# Designing an antibody Fv against the copper chaperone CopZ

The target was the bacterial copper chaperone CopZ: MERVELAVKGMHCENCVASVTQALKAINGVKLARVSLENEQADVTYDPSKTSLQALKDAVEAAGYQVAS

The starting Fv, with its heavy chain (HC) and light chain (LC) each numbered sequentially, was: VH: QVQLQQSGPGLVKPSQTLSLTCGISGDSISTSFHPWNWLRQSPSRGLEWLGRTVIYGKTYNDYAVSMKSRITINPDTSRNQFSLQLNSVTPEDTAVYYCARDLHPDDGPSNYSLDVWGRGTLVTVSS VL: QSVLTQPPSASGTPGQRVTISCSGSSSNSSRFAVNWYQQVPGKPPKLLIYYDNKRHSGVSDRFSGSKSGTSASLAISGLQSEDEADYYCEAMLFITYSTVFGGGTKLTVL

The predicted pose of the binder on its target:
Amino acid sequence: MERVELAVKGMHCENCVASVTQALKAINGVKLARVSLENEQADVTYDPSKTSLQALKDAVEAAGYQVAS
Amino acid sequence: QVQLQQSGPGLVKPSQTLSLTCGISGDSISTSFHPWNWLRQSPSRGLEWLGRTVIYGKTYNDYAVSMKSRITINPDTSRNQFSLQLNSVTPEDTAVYYCARDLHPDDGPSNYSLDVWGRGTLVTVSS
Amino acid sequence: QSVLTQPPSASGTPGQRVTISCSGSSSNSSRFAVNWYQQVPGKPPKLLIYYDNKRHSGVSDRFSGSKSGTSASLAISGLQSEDEADYYCEAMLFITYSTVFGGGTKLTVL
Repeated sequence: MERVELAVKGMHCENCVASVTQALKAINGVKLARVSLENEQADVTYDPSKTSLQALKDAVEAAGYQVAS
Repeated sequence: QVQLQQSGPGLVKPSQTLSLTCGISGDSISTSFHPWNWLRQSPSRGLEWLGRTVIYGKTYNDYAVSMKSRITINPDTSRNQFSLQLNSVTPEDTAVYYCARDLHPDDGPSNYSLDVWGRGTLVTVSS
Repeated sequence: QSVLTQPPSASGTPGQRVTISCSGSSSNSSRFAVNWYQQVPGKPPKLLIYYDNKRHSGVSDRFSGSKSGTSASLAISGLQSEDEADYYCEAMLFITYSTVFGGGTKLTVL
């Protein structure tokens, strides 16, 4: 298991949080995805044998939000 | 198999703290990566989720918004159990209290569903 | 009131198919999976269906779940007298990570 906190820009509402959460939770190998509107971040725990950090970033960006380092 | 065993007093006076403990057998609170929940049920409010705790490298706690000012849930990894403390109780807190484990599917998107339940503990709040 | 709305009762005769609805009051409830529980009086709830349509281990294939938009359904085919119980839907809300239950449906087998 690996854990990462992604900085997610552009989230300003409940629907934004829902979209990012669902995009991350749809990834095979994501065990926990906790998205904070207040902190502008996604705290993700995942199985590195099934997915990758880049796949997490790609999913957030495909949902319409930017991931910062 | 996984079993949850609840303990705690069944009678609590108004304004005191309700304290319950849920013991876990057949699974590990620290290494299983399952979330662990407290719920309650009464005729007037039905089935009501109170909060959860989970250990994934750090401890995450979630509490029902209506309970957030009064509730604490603590994992105890050395005793393989987790507790509920509810402060400043009133007769409206009278209910059957349950602990329950969330299912953790291995191959799908993560999901919160309550697959193992304790037998329940009736707690009466009465003066 | 509950975020998830269920009819308070349902009924059927043995062998019939019965459905129990669960409607959300906001778009967020449609974005998380819905779970279904059976509760026989005097016992804790038992997980039947998780992730909208997946049966939990040991649950009869007479039970099925579906979801469309903000509405979910539990279907029971080949209704039997032991299916008489309370049924609850449940989902997690995104912002608060709160778990919410519907008000429950009492199923009577006539």

Every structure and binding effect described here was predicted by computation, not measured.

Trial 1. In the variant with aspartate in place of HC Tyr56, predicted recognition of CopZ was better. The tyrosine had rested against target Lys31, Leu32 and Thr45 (residues without an HC or LC label belong to CopZ). Aspartate kept the Leu32 contact and added a hydrogen bond to Thr45 and a backbone hydrogen bond with Arg3, although LC Arg31 lost its bond to Ser19. A small, acidic side chain probably suited these polar neighbours better than a ring. This design became the current lead.

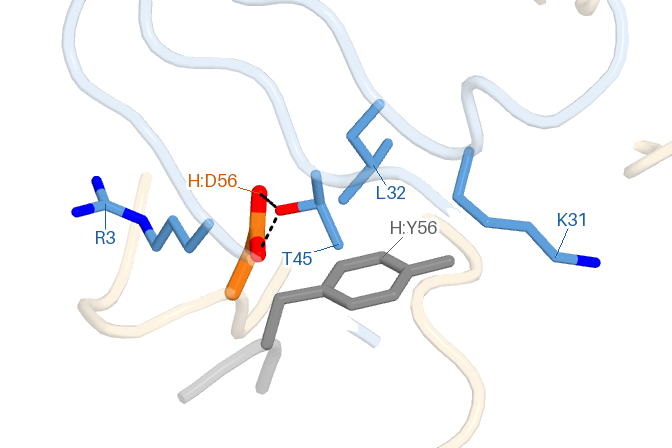
Aspartate in place of HC Tyr56, with the old side chain gray, the new one orange, and target Arg3, Lys31, Leu32 and Thr45 blue. The close-ups each come from a single predicted structure, whose polar contacts are dashed; only those that persist from model to model count as bonds in the text.

Trial 2. The binder was modified through tyrosine in place of HC Gly57 and serine in place of LC Ile95, and its predicted affinity rose. Glycine had only grazed Arg3, whereas tyrosine lay against Arg3 and Glu5 and hydrogen-bonded to Glu5 and Asp43. Serine met Glu14 just as isoleucine had. The new contacts suggested that tyrosine filled unused space, but neither change was tested alone. Both passed into the current lead.

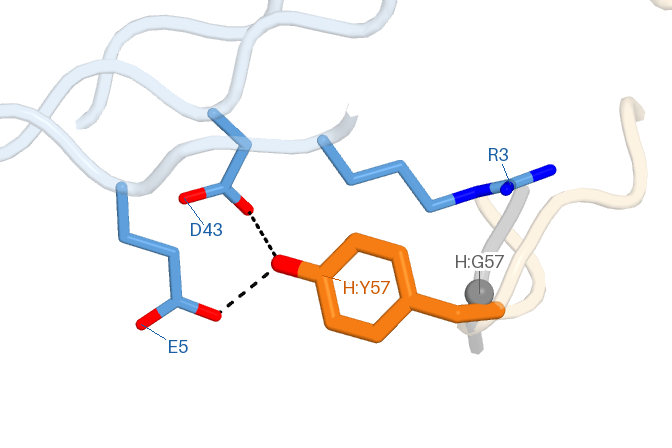
Tyrosine in place of HC Gly57, with target Arg3, Glu5 and Asp43.

Trial 3. Glutamate in place of HC Asp107, with leucine in place of LC Ser95, likely disfavored complex formation. The aspartate had brushed target Asn28, and glutamate found no lasting partner. Leucine kept the Glu14 contact and also reached Leu37. These small differences did not explain the setback, and both changes were dropped.

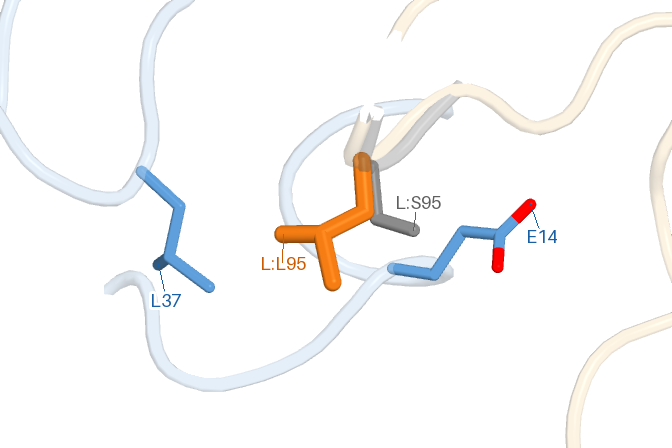
Leucine in place of LC Ser95, with target Glu14 and Leu37 and the old binder laid onto the new pose.

Trial 4. With tyrosine in place of HC Asp56 and glycine in place of LC Arg31, modelled recognition was far poorer. In the current lead, the aspartate formed a salt bridge with Arg3 and a hydrogen bond to Thr45; tyrosine kept only the Leu32 contact. Glycine gave up the arginine's bond to Ser19. The binder also shifted on CopZ, and HC Phe33 left Lys31 and Thr45. Undoing the gain of trial 1 probably contributed, though the two effects could not be separated. Neither change was kept.

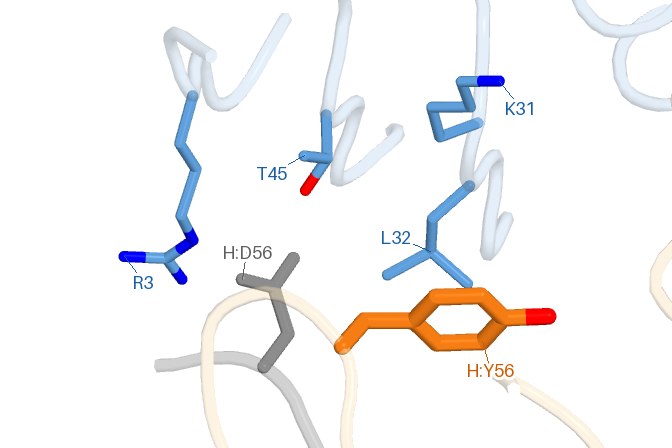
Tyrosine in place of HC Asp56, with target Arg3, Lys31, Leu32 and Thr45.

Trial 5. The binder received tyrosine in place of both HC Phe33 and LC Phe94, and its computed affinity held steady. HC Tyr33 stayed on Lys31 and Thr45 but left Met1. LC Tyr94 kept Ala18 and Thr21, trading Gln22 and Lys25 for Val17 and a backbone hydrogen bond with Glu14. Elsewhere, HC Lys58 lost its salt bridges to Glu5 and Asp43. The added hydroxyls seemed to rearrange contacts without net benefit, and the current lead stood.

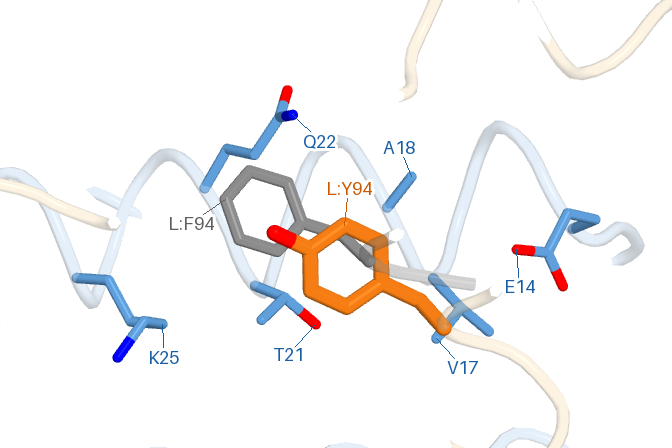
Tyrosine in place of LC Phe94, with target Glu14, Val17, Ala18, Thr21, Gln22 and Lys25.

Trial 6. Asparagine in place of HC Asp106, with aspartate in place of HC Gly108, was predicted to hinder complex formation. The original residues had made backbone hydrogen bonds with target Lys50 and Asn28, respectively, and neither replacement held a steady contact. Glycine permits backbone shapes that other residues resist, so the loop may have fitted less well, though moving the negative charge could also have mattered. The pair was discarded.

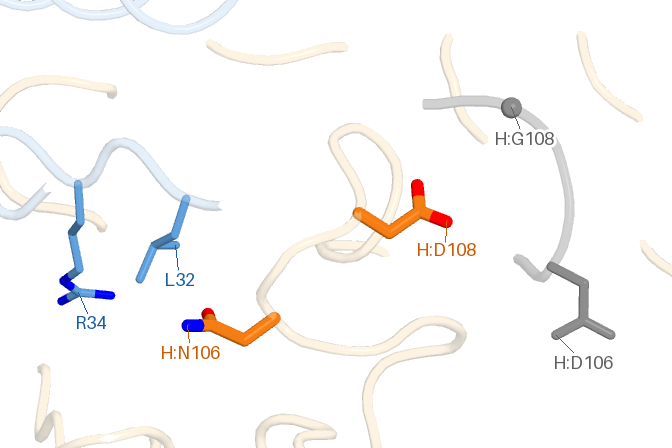
Asparagine in place of HC Asp106 and aspartate in place of HC Gly108, with target Leu32 and Arg34 and the old binder laid onto the new pose.

Trial 7. In the variant with proline in place of HC Tyr60 and leucine in place of LC Phe32, predicted recognition was poorer. The tyrosine had covered Leu32 and Arg34 and hydrogen-bonded to Asp43, while proline scarcely reached Arg34. HC Asp56 also lost hold of Thr45. LC position 32 was marginal with either residue, so the missing tyrosine was the more plausible, but unproven, cause. The current lead was retained.

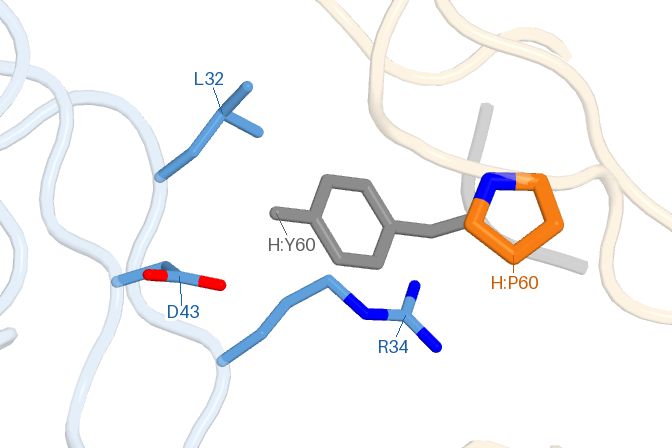
Proline in place of HC Tyr60, with target Leu32, Arg34 and Asp43.

Trial 8. The binder was altered through glutamate in place of LC Ala33, and its expected affinity rose. Alanine had made no stable contact, but glutamate formed a salt bridge with Lys25. Its length and negative charge apparently let it engage this helix lysine, outweighing the loss of the bond between LC Arg31 and Ser19. The change joined the current lead.

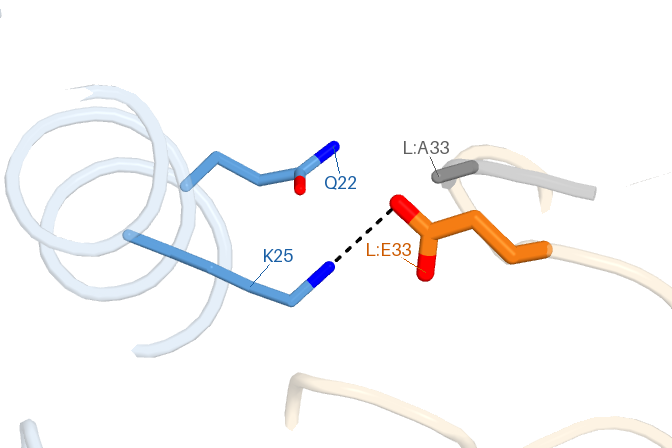
Glutamate in place of LC Ala33, with target Gln22 and Lys25.

Trial 9. Valine in place of HC Ser110 likely left complex formation unaffected. Serine had skimmed Lys25, and valine made only glancing contact with Lys25 and Lys31, while LC Arg31 regained its bond to Ser19. Neither side chain at HC position 110 seemed close enough to matter, and the current lead stayed as it was.

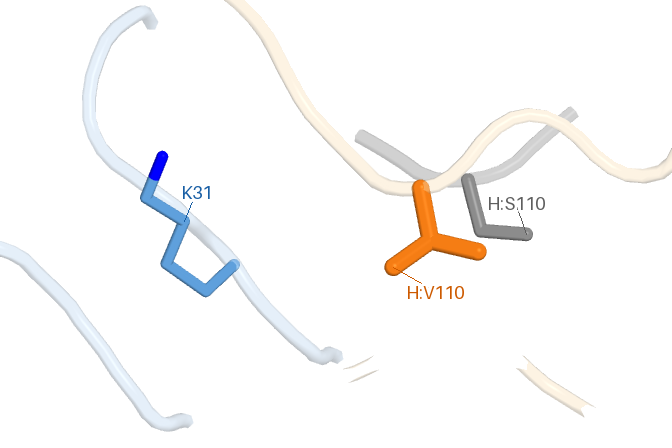
Valine in place of HC Ser110, with target Lys31.

Trial 10. With aspartate in place of HC His104 and valine in place of HC Ser110, computed recognition was better. Histidine had leaned on Lys31 and hydrogen-bonded to its backbone; aspartate formed a salt bridge with it. Valine now made backbone hydrogen bonds with Lys25 and Lys31, HC Pro105 and HC Gly108 gained backbone bonds to Lys31, and HC Tyr112 bonded to Arg34. Because valine alone had been neutral, the aspartate, by itself or together with valine, probably settled the loop around Lys31. Both changes entered the current lead.

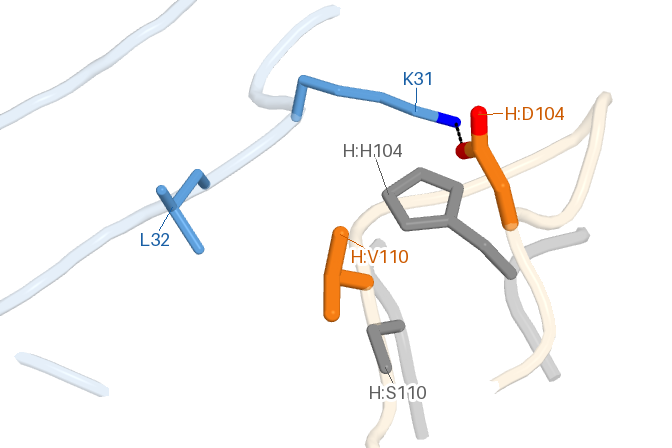
Aspartate in place of HC His104 and valine in place of HC Ser110, with target Lys31 and Leu32.

Trial 11. The binder took leucine in place of LC Arg31 and tyrosine in place of LC Phe94, and its predicted affinity was about the same. Arginine had lain along Ala18, Ser19 and Gln22, hydrogen-bonding to the last two, and leucine kept none of this. Tyrosine preserved the ring's packing on the helix and exchanged a backbone bond with Thr21 for a hydrogen bond to Lys25. Either the effects cancelled or the arginine's contacts were worth little. Neither change was adopted.

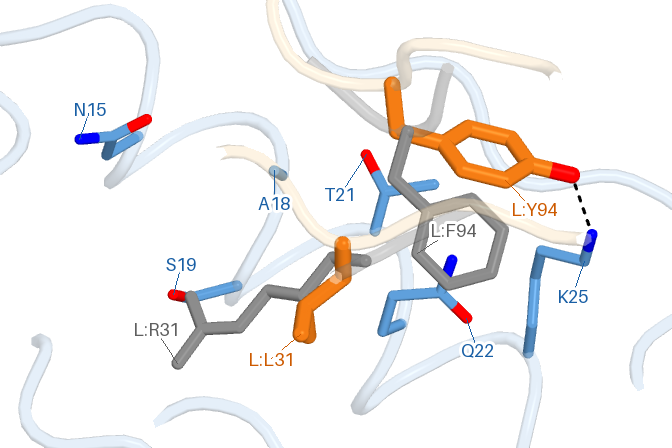
Leucine in place of LC Arg31 and tyrosine in place of LC Phe94, with target Ala18, Ser19, Thr21, Gln22 and Lys25.

Trial 12. Leucine in place of HC Val54, with tyrosine in place of LC Phe94, made no evident difference to predicted complex formation. Leucine sat against Leu32 as valine had. Tyrosine again bonded to Lys25 but gave up Ala18 and Gln22, and the bonds from HC Val110 to Lys25 and HC Tyr112 to Arg34 disappeared. The exchange appeared roughly even, and the current lead remained.

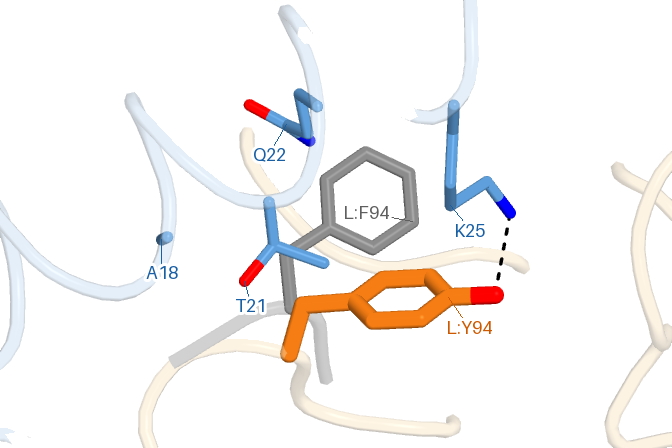
Tyrosine in place of LC Phe94, with target Ala18, Thr21, Gln22 and Lys25.

Trial 13. In the variant with tyrosine in place of HC Asn111, modelled recognition was intact. Both residues only brushed Lys25, and HC Pro109 lost its contact with Lys31. The larger ring apparently found no additional surface to cover, and it was not carried forward.

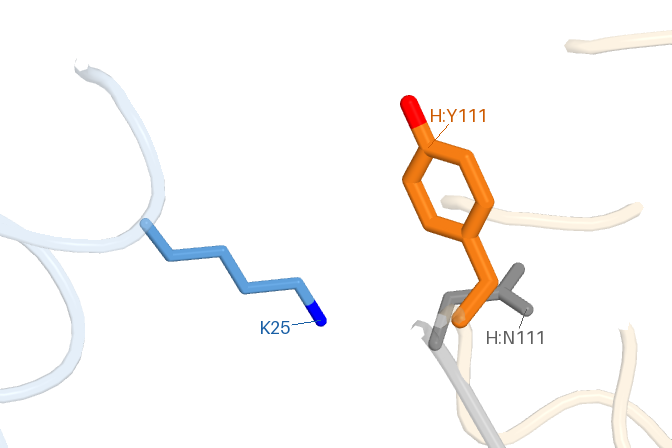
Tyrosine in place of HC Asn111, with target Lys25.

Trial 14. The binder was modified through isoleucine in place of HC Phe33, and its computed affinity held steady. Phenylalanine had pressed against Met1, Lys31 and Thr45, whereas isoleucine lightly touched Arg3, Lys31, Leu32 and Thr45. The ring's packing therefore seemed to contribute little. The current lead kept phenylalanine.

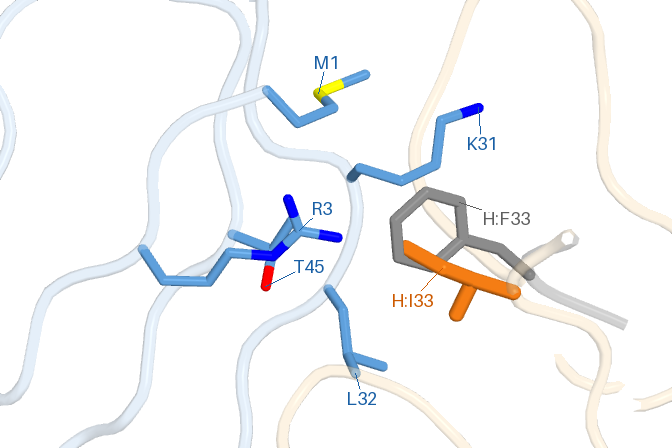
Isoleucine in place of HC Phe33, with target Met1, Arg3, Lys31, Leu32 and Thr45.

Trial 15. Glutamine in place of LC Arg31 was expected to leave complex formation unaffected. Glutamine retained only the Ala18 contact, losing the hydrogen bonds to Ser19 and Gln22. Together with trial 11, this suggested that those bonds were dispensable, perhaps because water serves surface polar groups about as well. The change was set aside.

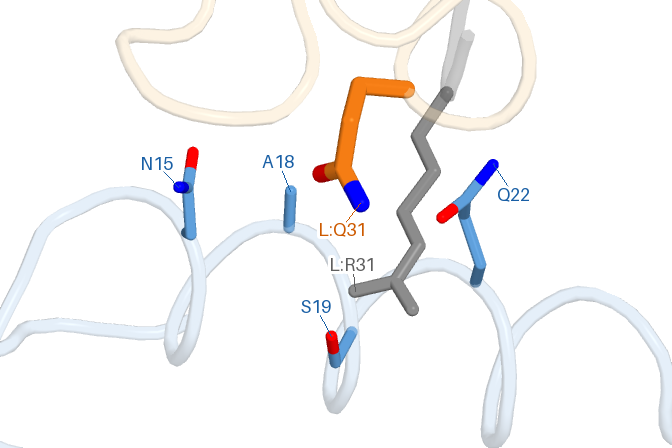
Glutamine in place of LC Arg31, with target Asn15, Ala18, Ser19 and Gln22.

Trial 16. With isoleucine in place of HC Lys58 and phenylalanine in place of HC Pro109, predicted recognition was much the same. Isoleucine forfeited the lysine's salt bridges to Glu5 and Asp43, and HC Asp56 lost its bridge to Arg3. Phenylalanine extended the proline's contacts with Lys25 and Lys31 to Val30, Leu32 and Ala33 of the target, while HC Asp107 paired with Lys50. Gains in one loop may have offset losses in the other. The current lead was unchanged.

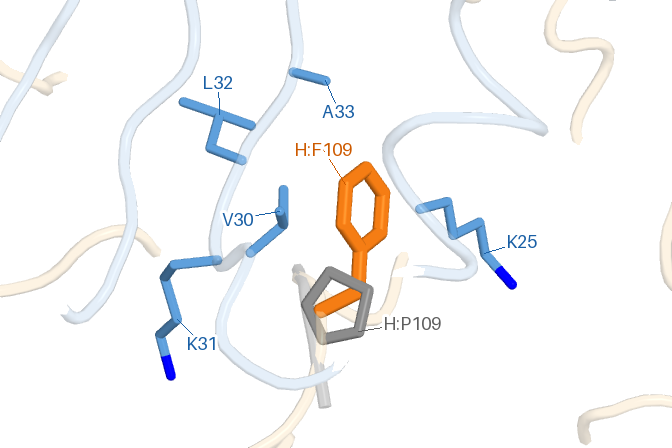
Phenylalanine in place of HC Pro109, with target Lys25, Val30, Lys31, Leu32 and Ala33.

Trial 17. Serine in place of LC Thr96 likely had no effect on modelled complex formation. Threonine had hardly reached Glu14, and serine had no consistent partner, so the lost methyl group probably mattered little. HC Asp107 gained a salt bridge to Lys50 without evident benefit. The change was not kept.

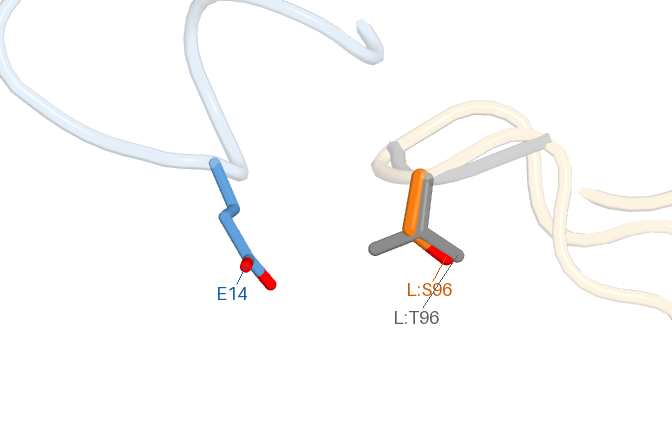
Serine in place of LC Thr96, with target Glu14.

The best design overall came from trial 10 and was predicted to bind far better than the starting Fv. It carried HC Asp56, HC Tyr57, HC Asp104, HC Val110, LC Glu33 and LC Ser95: VH: QVQLQQSGPGLVKPSQTLSLTCGISGDSISTSFHPWNWLRQSPSRGLEWLGRTVIDYKTYNDYAVSMKSRITINPDTSRNQFSLQLNSVTPEDTAVYYCARDLDPDDGPVNYSLDVWGRGTLVTVSS VL: QSVLTQPPSASGTPGQRVTISCSGSSSNSSRFEVNWYQQVPGKPPKLLIYYDNKRHSGVSDRFSGSKSGTSASLAISGLQSEDEADYYCEAMLFSTYSTVFGGGTKLTVL

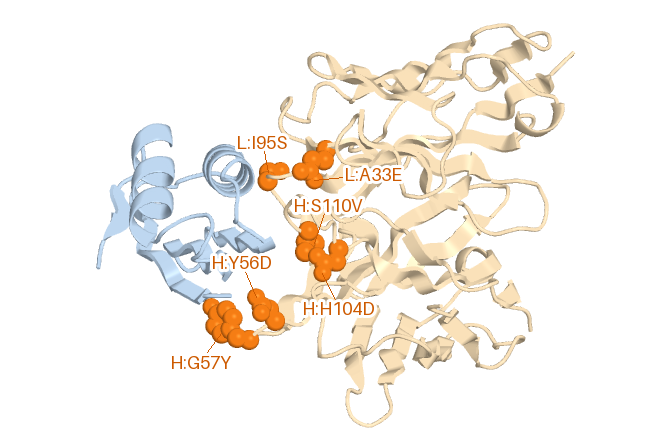
The final complex, with CopZ pale blue, the binder pale orange, and side chains that differ from the start as orange spheres.

Against CopZ, the predictions favored acidic side chains within reach of the target's basic residues. The clearest cases, each tested alone, were HC Asp56 beside Arg3 and Thr45, and LC Glu33 opposite Lys25. HC Asp104, introduced with HC Val110, paired with Lys31 amid several backbone hydrogen bonds. HC Asp62 likewise paired with Arg34, but was never varied.

The favored design also used aromatic side chains that could both pack and hydrogen-bond. HC Tyr57 and HC Tyr60 covered the strand residues Arg3, Glu5, Leu32, Arg34 and Asp43. On the helix, LC position 94 appeared to accept phenylalanine or tyrosine, and the unvaried LC Tyr97 spanned helix and strand.

The predictions argued against a bulky ring at HC position 56, proline at HC position 60, and disturbing HC positions 106 to 108, although each of those setbacks involved paired changes. Substitutions at HC positions 33, 54 and 111 and LC positions 31 and 96 were largely neutral, apart from glycine at LC position 31, which was part of a strongly disfavored pair. Matching the target's charges appeared more rewarding than adding bulk at the edge of the interface.